Side-chain swaps in an antibody Fv against a DUF3846 protein

The target is a DUF3846 domain-containing protein from Desulfosporosinus.

Target sequence: MRVLVREPINQPLQLKEIEGAFEDFQEIVGESIEIVPITDNIVCICNEKGESQELGRNFYDDRLGWIMGTCVFTAAKNSEFDSLTDQQIGYISEYIGFPVV

Starting Fv, numbered sequentially along each chain: VH: EVQLVQSGAEVKKPGASVKVSCKASGYSFQLVIFHWVRQAPGQGLEWIGGIIPFFRNIKYRQKFQGRVTMTADTSTSTVYMELSSLRSEDTAVYYCARTPLFPPLVEDPEDYDVWGQGTLVTVSS VL: DVQVTQSPSSLSASVGDRVTITCRSSQSIDSPNYGNYLSWYLHKPGKAPQLLIYEASNRASGVPDRFSGSGSGTDFTLTISSLQPEDFATYYCMQDYSYPLTFGQGTKVEIK

Predicted starting complex, target first:
Amino acid sequence: MRVLVREPINQPLQLKEIEGAFEDFQEIVGESIEIVPITDNIVCICNEKGESQELGRNFYDDRLGWIMGTCVFTAAKNSEFDSLTDQQIGYISEYIGFPVV
Amino acid sequence: EVQLVQSGAEVKKPGASVKVSCKASGYSFQLVIFHWVRQAPGQGLEWIGGIIPFFRNIKYRQKFQGRVTMTADTSTSTVYMELSSLRSEDTAVYYCARTPLFPPLVEDPEDYDVWGQGTLVTVSS
Amino acid sequence: DVQVTQSPSSLSASVGDRVTITCRSSQSIDSPNYGNYLSWYLHKPGKAPQLLIYEASNRASGVPDRFSGSGSGTDFTLTISSLQPEDFATYYCMQDYSYPLTFGQGTKVEIK
């Protein structure tokens, strides 16, 4: 499935393909995983303990504050993960304010 | 069709532990959360905690931190709540509930909010 | 922690009456992307809680049209337009904006 990965602090979004297993997300974001809704069909997977682990700032969420550390954006449908569409990739790039590479 | 079936009523002595099971029938979703909520006699509803089985993400209400353990077995579609060091004020009906992580992730309104039948736990000496 | 407070704590009404119950949160629970994180539940002794309203105003599946929810931000209302015999119960609002999830203290609707 196609996902966008963003490392913290002024980094671009990286388009990647993953299998979508738990271990794929854990390798990217760390042991303690949290899920943040972005839209009705886009979610962000991040490190739950990013602030206490002093990971760098990634982006601001109006509900949770700063999302810390490397994060992964995926599509969501019917309570399951899905590949990002080109439209969703464009939305995330504009939302974060950085290009996709 | 999702249904939640909980284990049967339990009678415990103070200081003991109880483990309540909640078996989901139907499709397992990656982006769902199972909550545990209790109601003591004459009291309102109280959230205990929740677990997202796919990510093993767990949240406990602070007052239960250290006494509650939530686990999930995805192969049997079953979630568990274990409450230790039981006190008489832990006498309550314990409910499990399954919700999507976010309302927009639900395509079928029938699956939005599903509750188990409840499990009476009585703590008496 | 976000607290939600219901008013009144109890009320007496007759079949056919219009009933309103209010819920106030200690902070705004509105999100630009998802609307309001407020649900209403009906609860009768010996039964599981029943979801009536989610996202402040959306009726859950199978809930009669007489139930409606309104409000945003910090102030929310559940309205029963014409009370029926099966509607005598305790009603709870609940916020899921942030952990811990919190319920209002409940509003008991009794027959007059």

All structures and outcomes here are a model's predictions, and none has been checked by experiment.

The first candidate swaps heavy-chain Tyr112 to Lys in CDR-H3 and light-chain Pro32 to Arg in CDR-L1. Predicted binding is improved, and both swaps enter the running best. Pro32 rests against target Asp62, whereas Arg32 hydrogen-bonds to it through its own backbone, and light-chain Tyr37 gains a hydrogen bond to target Arg63. Replacing proline frees a backbone NH, which may help. Position 112 has no stable contact before or after, but could contribute indirectly.

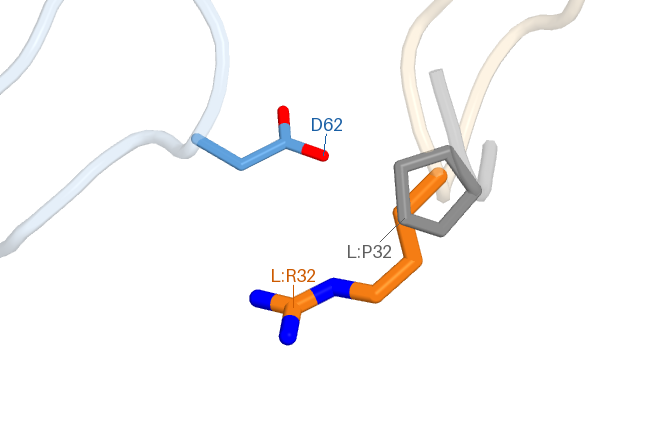
Light-chain Pro32 to Arg beside target Asp62, with the old side chain gray, the new one orange and target residues blue. Dashes in these pictures mark polar contacts in a single prediction; the discussion ignores those that don't recur across predictions.

Heavy-chain Arg56 to Leu in CDR-H2, with light-chain Tyr34 to Pro in CDR-L1, leaves predicted binding essentially unchanged, so neither is kept. Position 56 lets go of target Phe22, and position 34 of target Pro37, Thr39 and Asp40. Those contacts may be dispensable, or heavy-chain Phe55 may compensate by reaching Phe22.

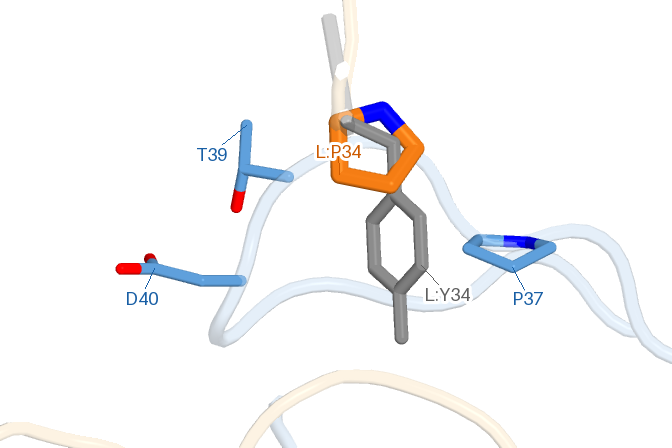
Light-chain Tyr34 to Pro, with target Pro37, Thr39 and Asp40.

Swapping heavy-chain Gln30 to Glu in CDR-H1 and heavy-chain Ile58 to Thr in CDR-H2 gives a predicted loss. Gln30 lies against target Glu80 and Phe81 and hydrogen-bonds to the Phe81 backbone. Glu30 holds neither, and neighboring heavy-chain Leu31 loses its backbone bond to target Ser79. Glutamate lacks the amide's hydrogen-bond donor and brings negative charge toward Glu80, both plausible costs. Position 58 stays off the target either way.

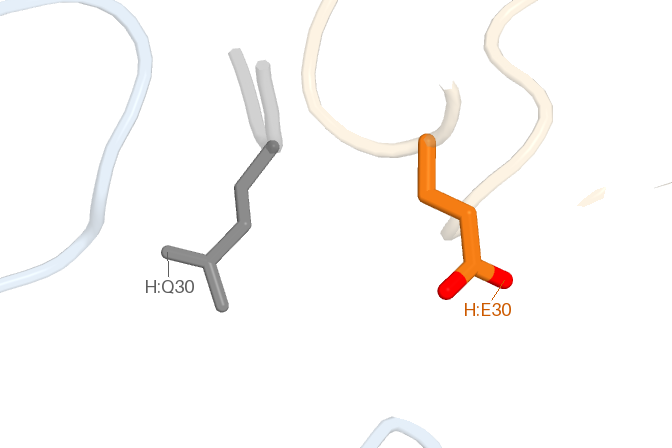
Heavy-chain Gln30 to Glu, with the old binder overlaid on the new pose and no target residue near enough to draw.

With heavy-chain Phe54 to Leu in CDR-H2 and heavy-chain Asp111 to Thr in CDR-H3, the Fv is far less likely to bind, by the model. It cannot be placed reliably, so only the old contacts offer clues. Phe54 nestles among target Ala21, Phe22, Phe25 and Phe81, an aromatic patch that the smaller leucine may fill poorly. Asp111 touches target Asn78 and hydrogen-bonds to Ser79, so either swap could be responsible.

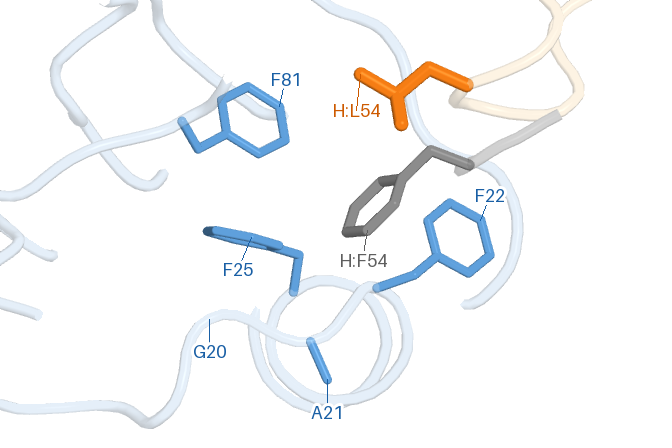
Heavy-chain Phe54 to Leu, with target Ala21, Phe22, Phe25 and Phe81.

The next candidate pairs heavy-chain Gln30 to Met with light-chain Tyr37 to Thr in CDR-L1. Predicted binding is much weaker. Met30, which has no side-chain amide, gives up target Glu80 and Phe81. Tyr37 both leans on and hydrogen-bonds to target Arg63, while Thr37 does neither, probably because it is too short. Two separate attachments disappear together.

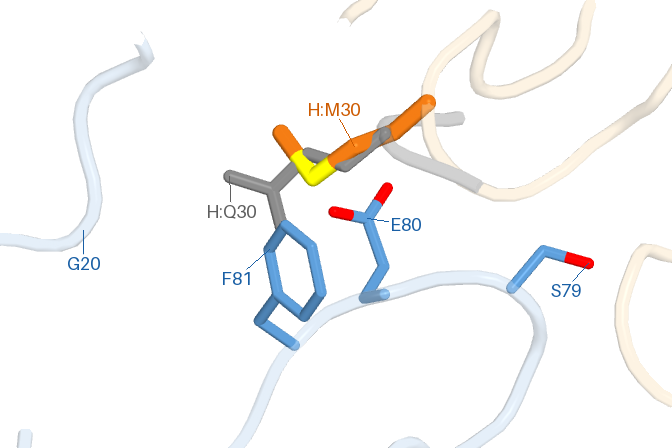
Heavy-chain Gln30 to Met, with target Ser79, Glu80 and Phe81.

Combining light-chain Arg32 to Ser with light-chain Tyr37 to Thr reduces predicted binding. The shorter residues lose hold of target Asp62 and Arg63, respectively. The backbone bond from light-chain Tyr97 to Arg63 also goes, as does the contact of heavy-chain Leu101 with target Ile35. This suggests that CDR-L1 helps steady contacts beyond its own.

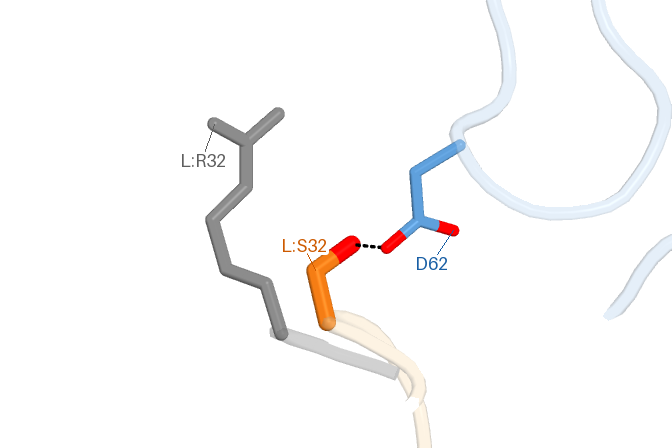
Light-chain Arg32 to Ser, with target Asp62.

Heavy-chain Val106 to Thr in CDR-H3 comes with light-chain Ser31 to Arg in CDR-L1. Predicted binding is about the same, and the running best stands. Ser31 only grazes target Asp62, whereas Arg31 forms a salt bridge with target Asp61 and a hydrogen bond to the Pro37 backbone. However, it also presses against the like-charged target Arg63, and light-chain Arg32 loses its bond to Asp62, so benefits and costs may cancel. Position 106 makes no lasting contact in either form.

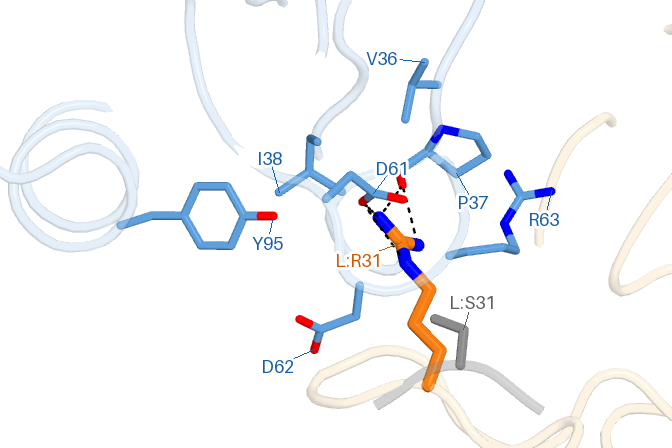
Light-chain Ser31 to Arg, with target Pro37, Asp61, Asp62 and Arg63.

Heavy-chain Val32 to Ile in CDR-H1 and heavy-chain Leu105 to Phe in CDR-H3 produce a predicted gain, and both join the running best. Position 32 just brushes target Ser79 before and after. Leu105 skims target Asp40 and Asn41, and Phe105 only Asp40. Both swaps add hydrophobic bulk at the margin of the interface, but the contacts do not explain the result.

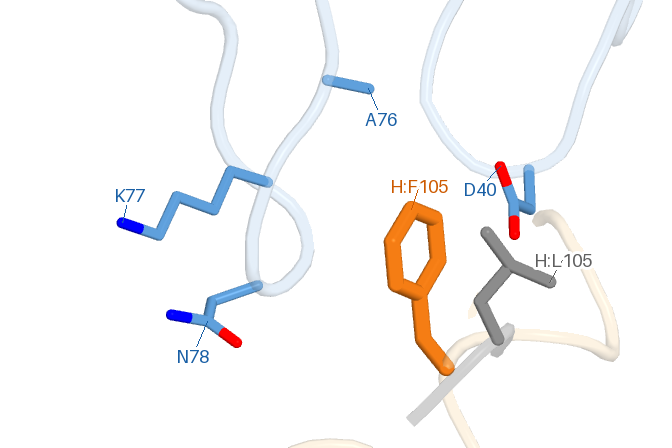
Heavy-chain Leu105 to Phe, with the old binder overlaid on the new pose near target Asp40, Ala76, Lys77 and Asn78.

Swapping heavy-chain Leu31 to Thr in CDR-H1 and heavy-chain Phe54 to Trp brings a large predicted loss. Thr31 keeps the backbone pairing with target Ser79 and adds a hydrogen bond there, but gives up leucine's contacts with target Ala76 and Glu80. Trp54 meets the same residues as Phe54, yet adjacent heavy-chain Phe55 loses target Ile45. The bigger ring may displace its neighbor, or threonine may cover too little surface.

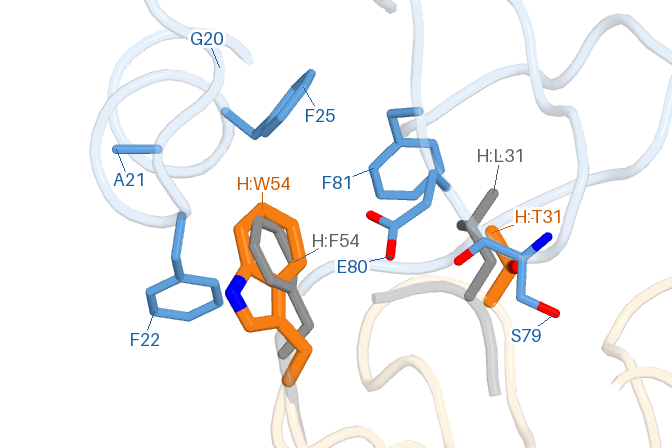
Heavy-chain Phe54 to Trp and Leu31 to Thr, with target Phe22, Phe25, Ser79, Glu80 and Phe81.

With light-chain Tyr34 to Lys and light-chain Tyr97 to Trp, the latter in CDR-L3, predicted binding is effectively unchanged, and neither swap is kept. Lys34 still touches target Pro37 and Thr39, trading a hydrogen bond to the Thr39 backbone for a salt bridge with Asp40. Light-chain Glu55 now lies near that aspartate too, perhaps offsetting the attraction. Trp97 preserves tyrosine's packing and backbone bond with target Arg63, so either ring seems to serve.

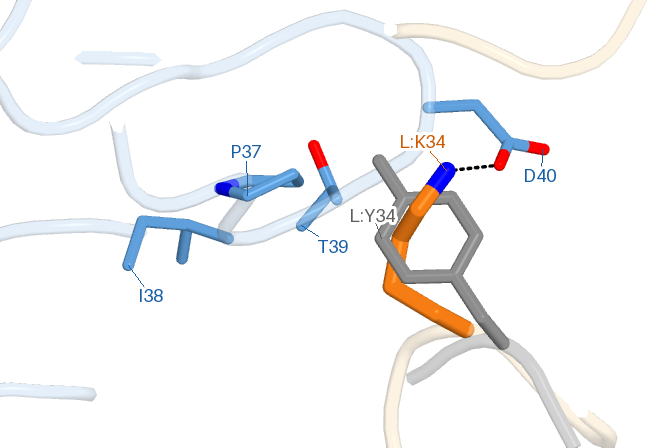
Light-chain Tyr34 to Lys, with target Pro37, Ile38, Thr39 and Asp40.

Heavy-chain Ser28 to Arg in CDR-H1, together with light-chain Ser31 to Trp, makes the Fv less likely to bind, by the model. Arg28 turns a hydrogen bond with target Glu80 into a salt bridge, and Trp31 spreads over target Pro37, Ile38, Thr39 and Arg63, where serine made little contact. Meanwhile, light-chain Arg32 shifts from target Asp62 to Asp61 and Ile38, and heavy-chain Asp111 comes off target Asn78. The added bulk may disturb an arrangement worth more than the new contacts.

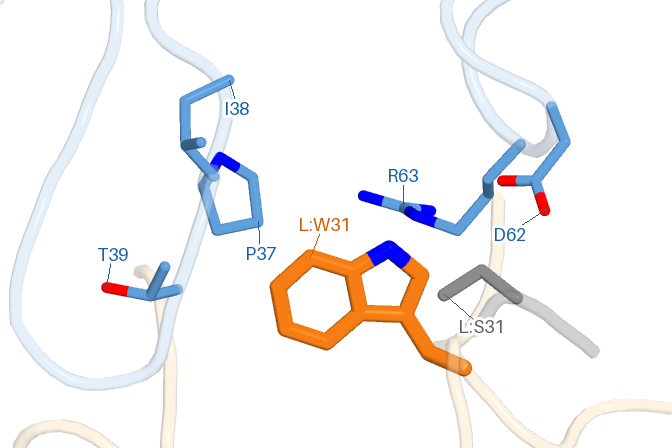
Light-chain Ser31 to Trp, with target Pro37, Ile38, Thr39, Asp62 and Arg63.

Another candidate carries heavy-chain Phe55 to Tyr in CDR-H2 and light-chain Tyr37 to Pro. Predicted binding is sharply reduced. Phe55 sits among target Phe25, Ile33, Ile35, Ile45 and Phe81. Tyr55 picks up target Phe22 but loses Phe25 and Ile45, and heavy-chain Phe54 loses contacts too, suggesting that a hydroxyl is unwelcome in this nonpolar site. Pro37 also forfeits target Arg63, so the blame cannot be assigned to one swap.

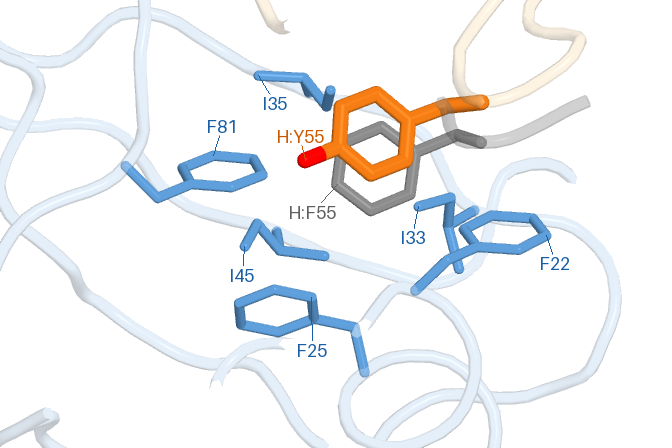
Heavy-chain Phe55 to Tyr, with target Phe22, Phe25, Ile33, Ile35, Ile45 and Phe81.

Heavy-chain Gln30 to Asn, with heavy-chain Ile52 to Asp in CDR-H2, makes predicted binding far weaker. The shorter Asn30 hydrogen-bonds to target Glu80 but no longer reaches Phe81, and heavy-chain Leu31 loses its backbone bond to target Ser79. Ile52 rests on target Ile35, which Asp52 scarcely reaches. Placing a carboxylate beside that hydrophobic strand residue is probably costly.

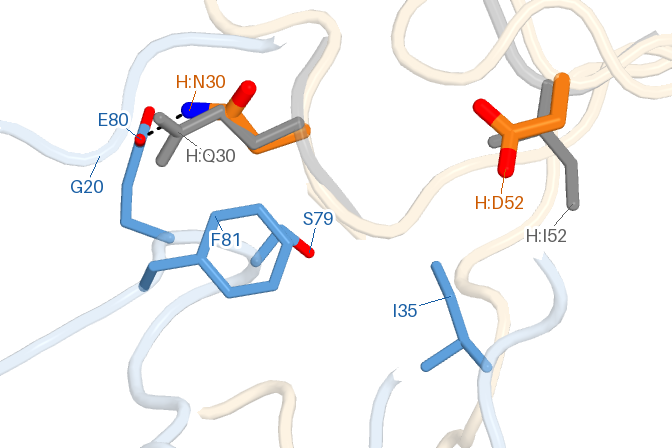
Heavy-chain Gln30 to Asn and Ile52 to Asp, with target Ile35, Ser79, Glu80 and Phe81.

Pairing heavy-chain Gln30 to Asn with light-chain Arg32 to Ser gives a predicted loss. Asn30 again misses target Phe81 and only grazes Ser79 and Glu80. Ser32 keeps the backbone bond to target Asp62 and adds another hydrogen bond to it, so suspicion falls more on the shortened amide. The loss is milder than the previous candidate's, consistent with an extra penalty there from heavy-chain Asp52.

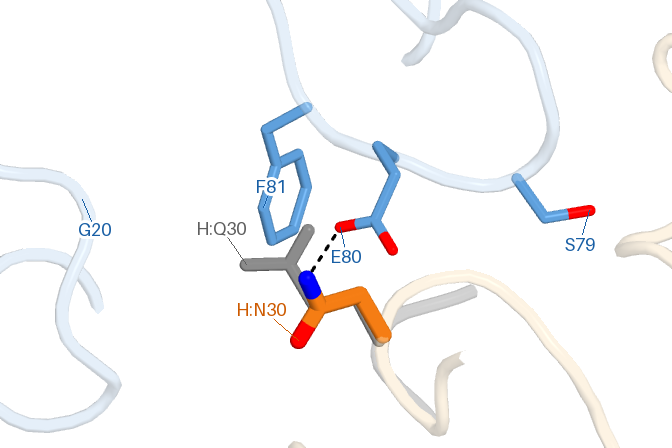
Heavy-chain Gln30 to Asn, with target Gly20, Ser79, Glu80 and Phe81.

After heavy-chain Ser28 to Lys and heavy-chain Phe54 to Tyr, predicted binding is weaker. Lys28 touches target Asn78 and Glu80, exchanging serine's hydrogen bond to Glu80 for one to the Asn78 backbone. Tyr54 bonds to the backbone of target Gly20 but leaves Ala21 and Phe25, while heavy-chain Phe55 loses target Ile45. The new polar bond may not repay the lost hydrophobic fit.

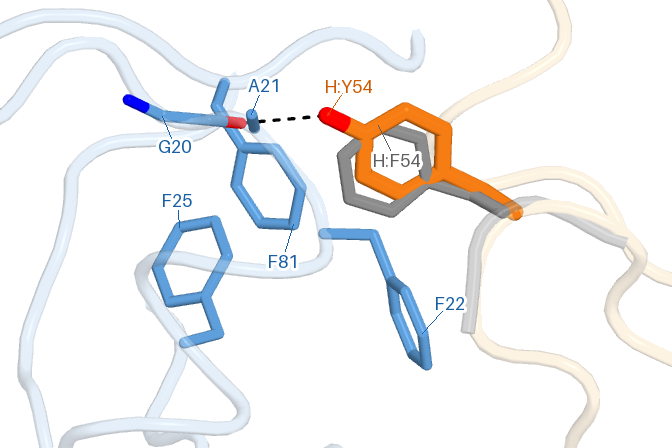
Heavy-chain Phe54 to Tyr, with target Gly20, Ala21, Phe22, Phe25 and Phe81.

Heavy-chain Pro104 to Ala in CDR-H3 and light-chain Asp96 to Gln in CDR-L3 improve predicted binding, and this candidate becomes the running best. Neither position holds the target steadily before or after. Elsewhere, heavy-chain Phe105 settles against target Thr39, heavy-chain Arg56 forms a salt bridge with target Glu23, and heavy-chain Leu31 trades target Ala76 and Glu80 for Val43. Removing a rigid proline or a charge may let the loops sit differently.

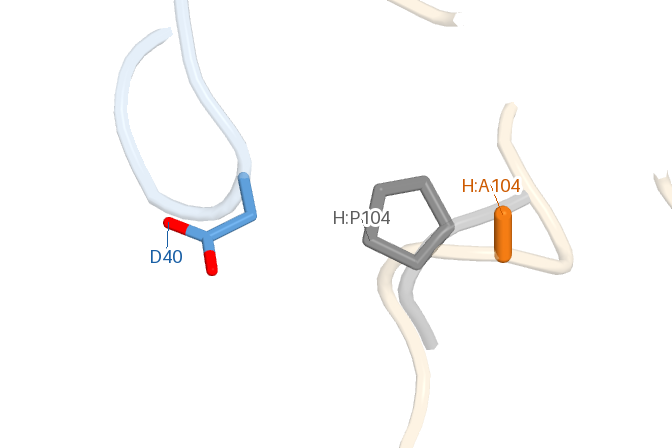
Heavy-chain Pro104 to Ala, with target Asp40.

The best design overall carries heavy-chain Val32 to Ile, Pro104 to Ala, Leu105 to Phe and Tyr112 to Lys, plus light-chain Pro32 to Arg and Asp96 to Gln. By the model, it is far more likely to bind than the starting Fv, and its interface is predicted with confidence.

Final Fv: VH: EVQLVQSGAEVKKPGASVKVSCKASGYSFQLIIFHWVRQAPGQGLEWIGGIIPFFRNIKYRQKFQGRVTMTADTSTSTVYMELSSLRSEDTAVYYCARTPLFPAFVEDPEDKDVWGQGTLVTVSS VL: DVQVTQSPSSLSASVGDRVTITCRSSQSIDSRNYGNYLSWYLHKPGKAPQLLIYEASNRASGVPDRFSGSGSGTDFTLTISSLQPEDFATYYCMQQYSYPLTFGQGTKVEIK

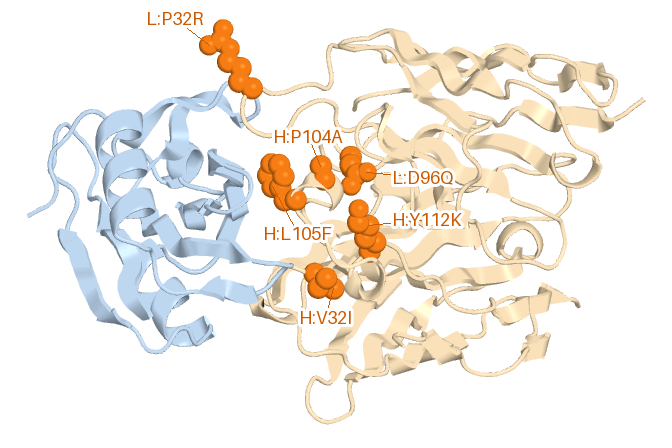
The whole final complex, with the target pale blue, the binder pale orange and side chains that differ from the start as orange spheres.

Against this target, the predictions favor a closely fitted hydrophobic center. Heavy-chain Phe54 and Phe55 cover the patch around target Phe25, Ile35 and Phe81, with heavy-chain Leu31, Leu101 and Phe102 alongside. Beside it, they favor glutamine at heavy-chain 30, whose amide reaches the target Phe81 backbone, and backbone pairing with target Ser79. On the light chain, they favor Tyr37 and an aromatic residue at 97 against target Arg63, with Arg32 bonding through its backbone to target Asp62. Light-chain 34 appears tolerant.

Since the swaps come in pairs, each preference is an inference. The predictions argue against resizing or hydroxylating the heavy-chain Phe54 ring, hydroxylating Phe55, putting polar residues at heavy-chain 31 or 52, and replacing heavy-chain Gln30 or light-chain Tyr37. An extra salt bridge is no guarantee of a predicted gain. What they favor is leaving the central side chains intact while adjusting the loop residues around them, including some with little or no contact with the target.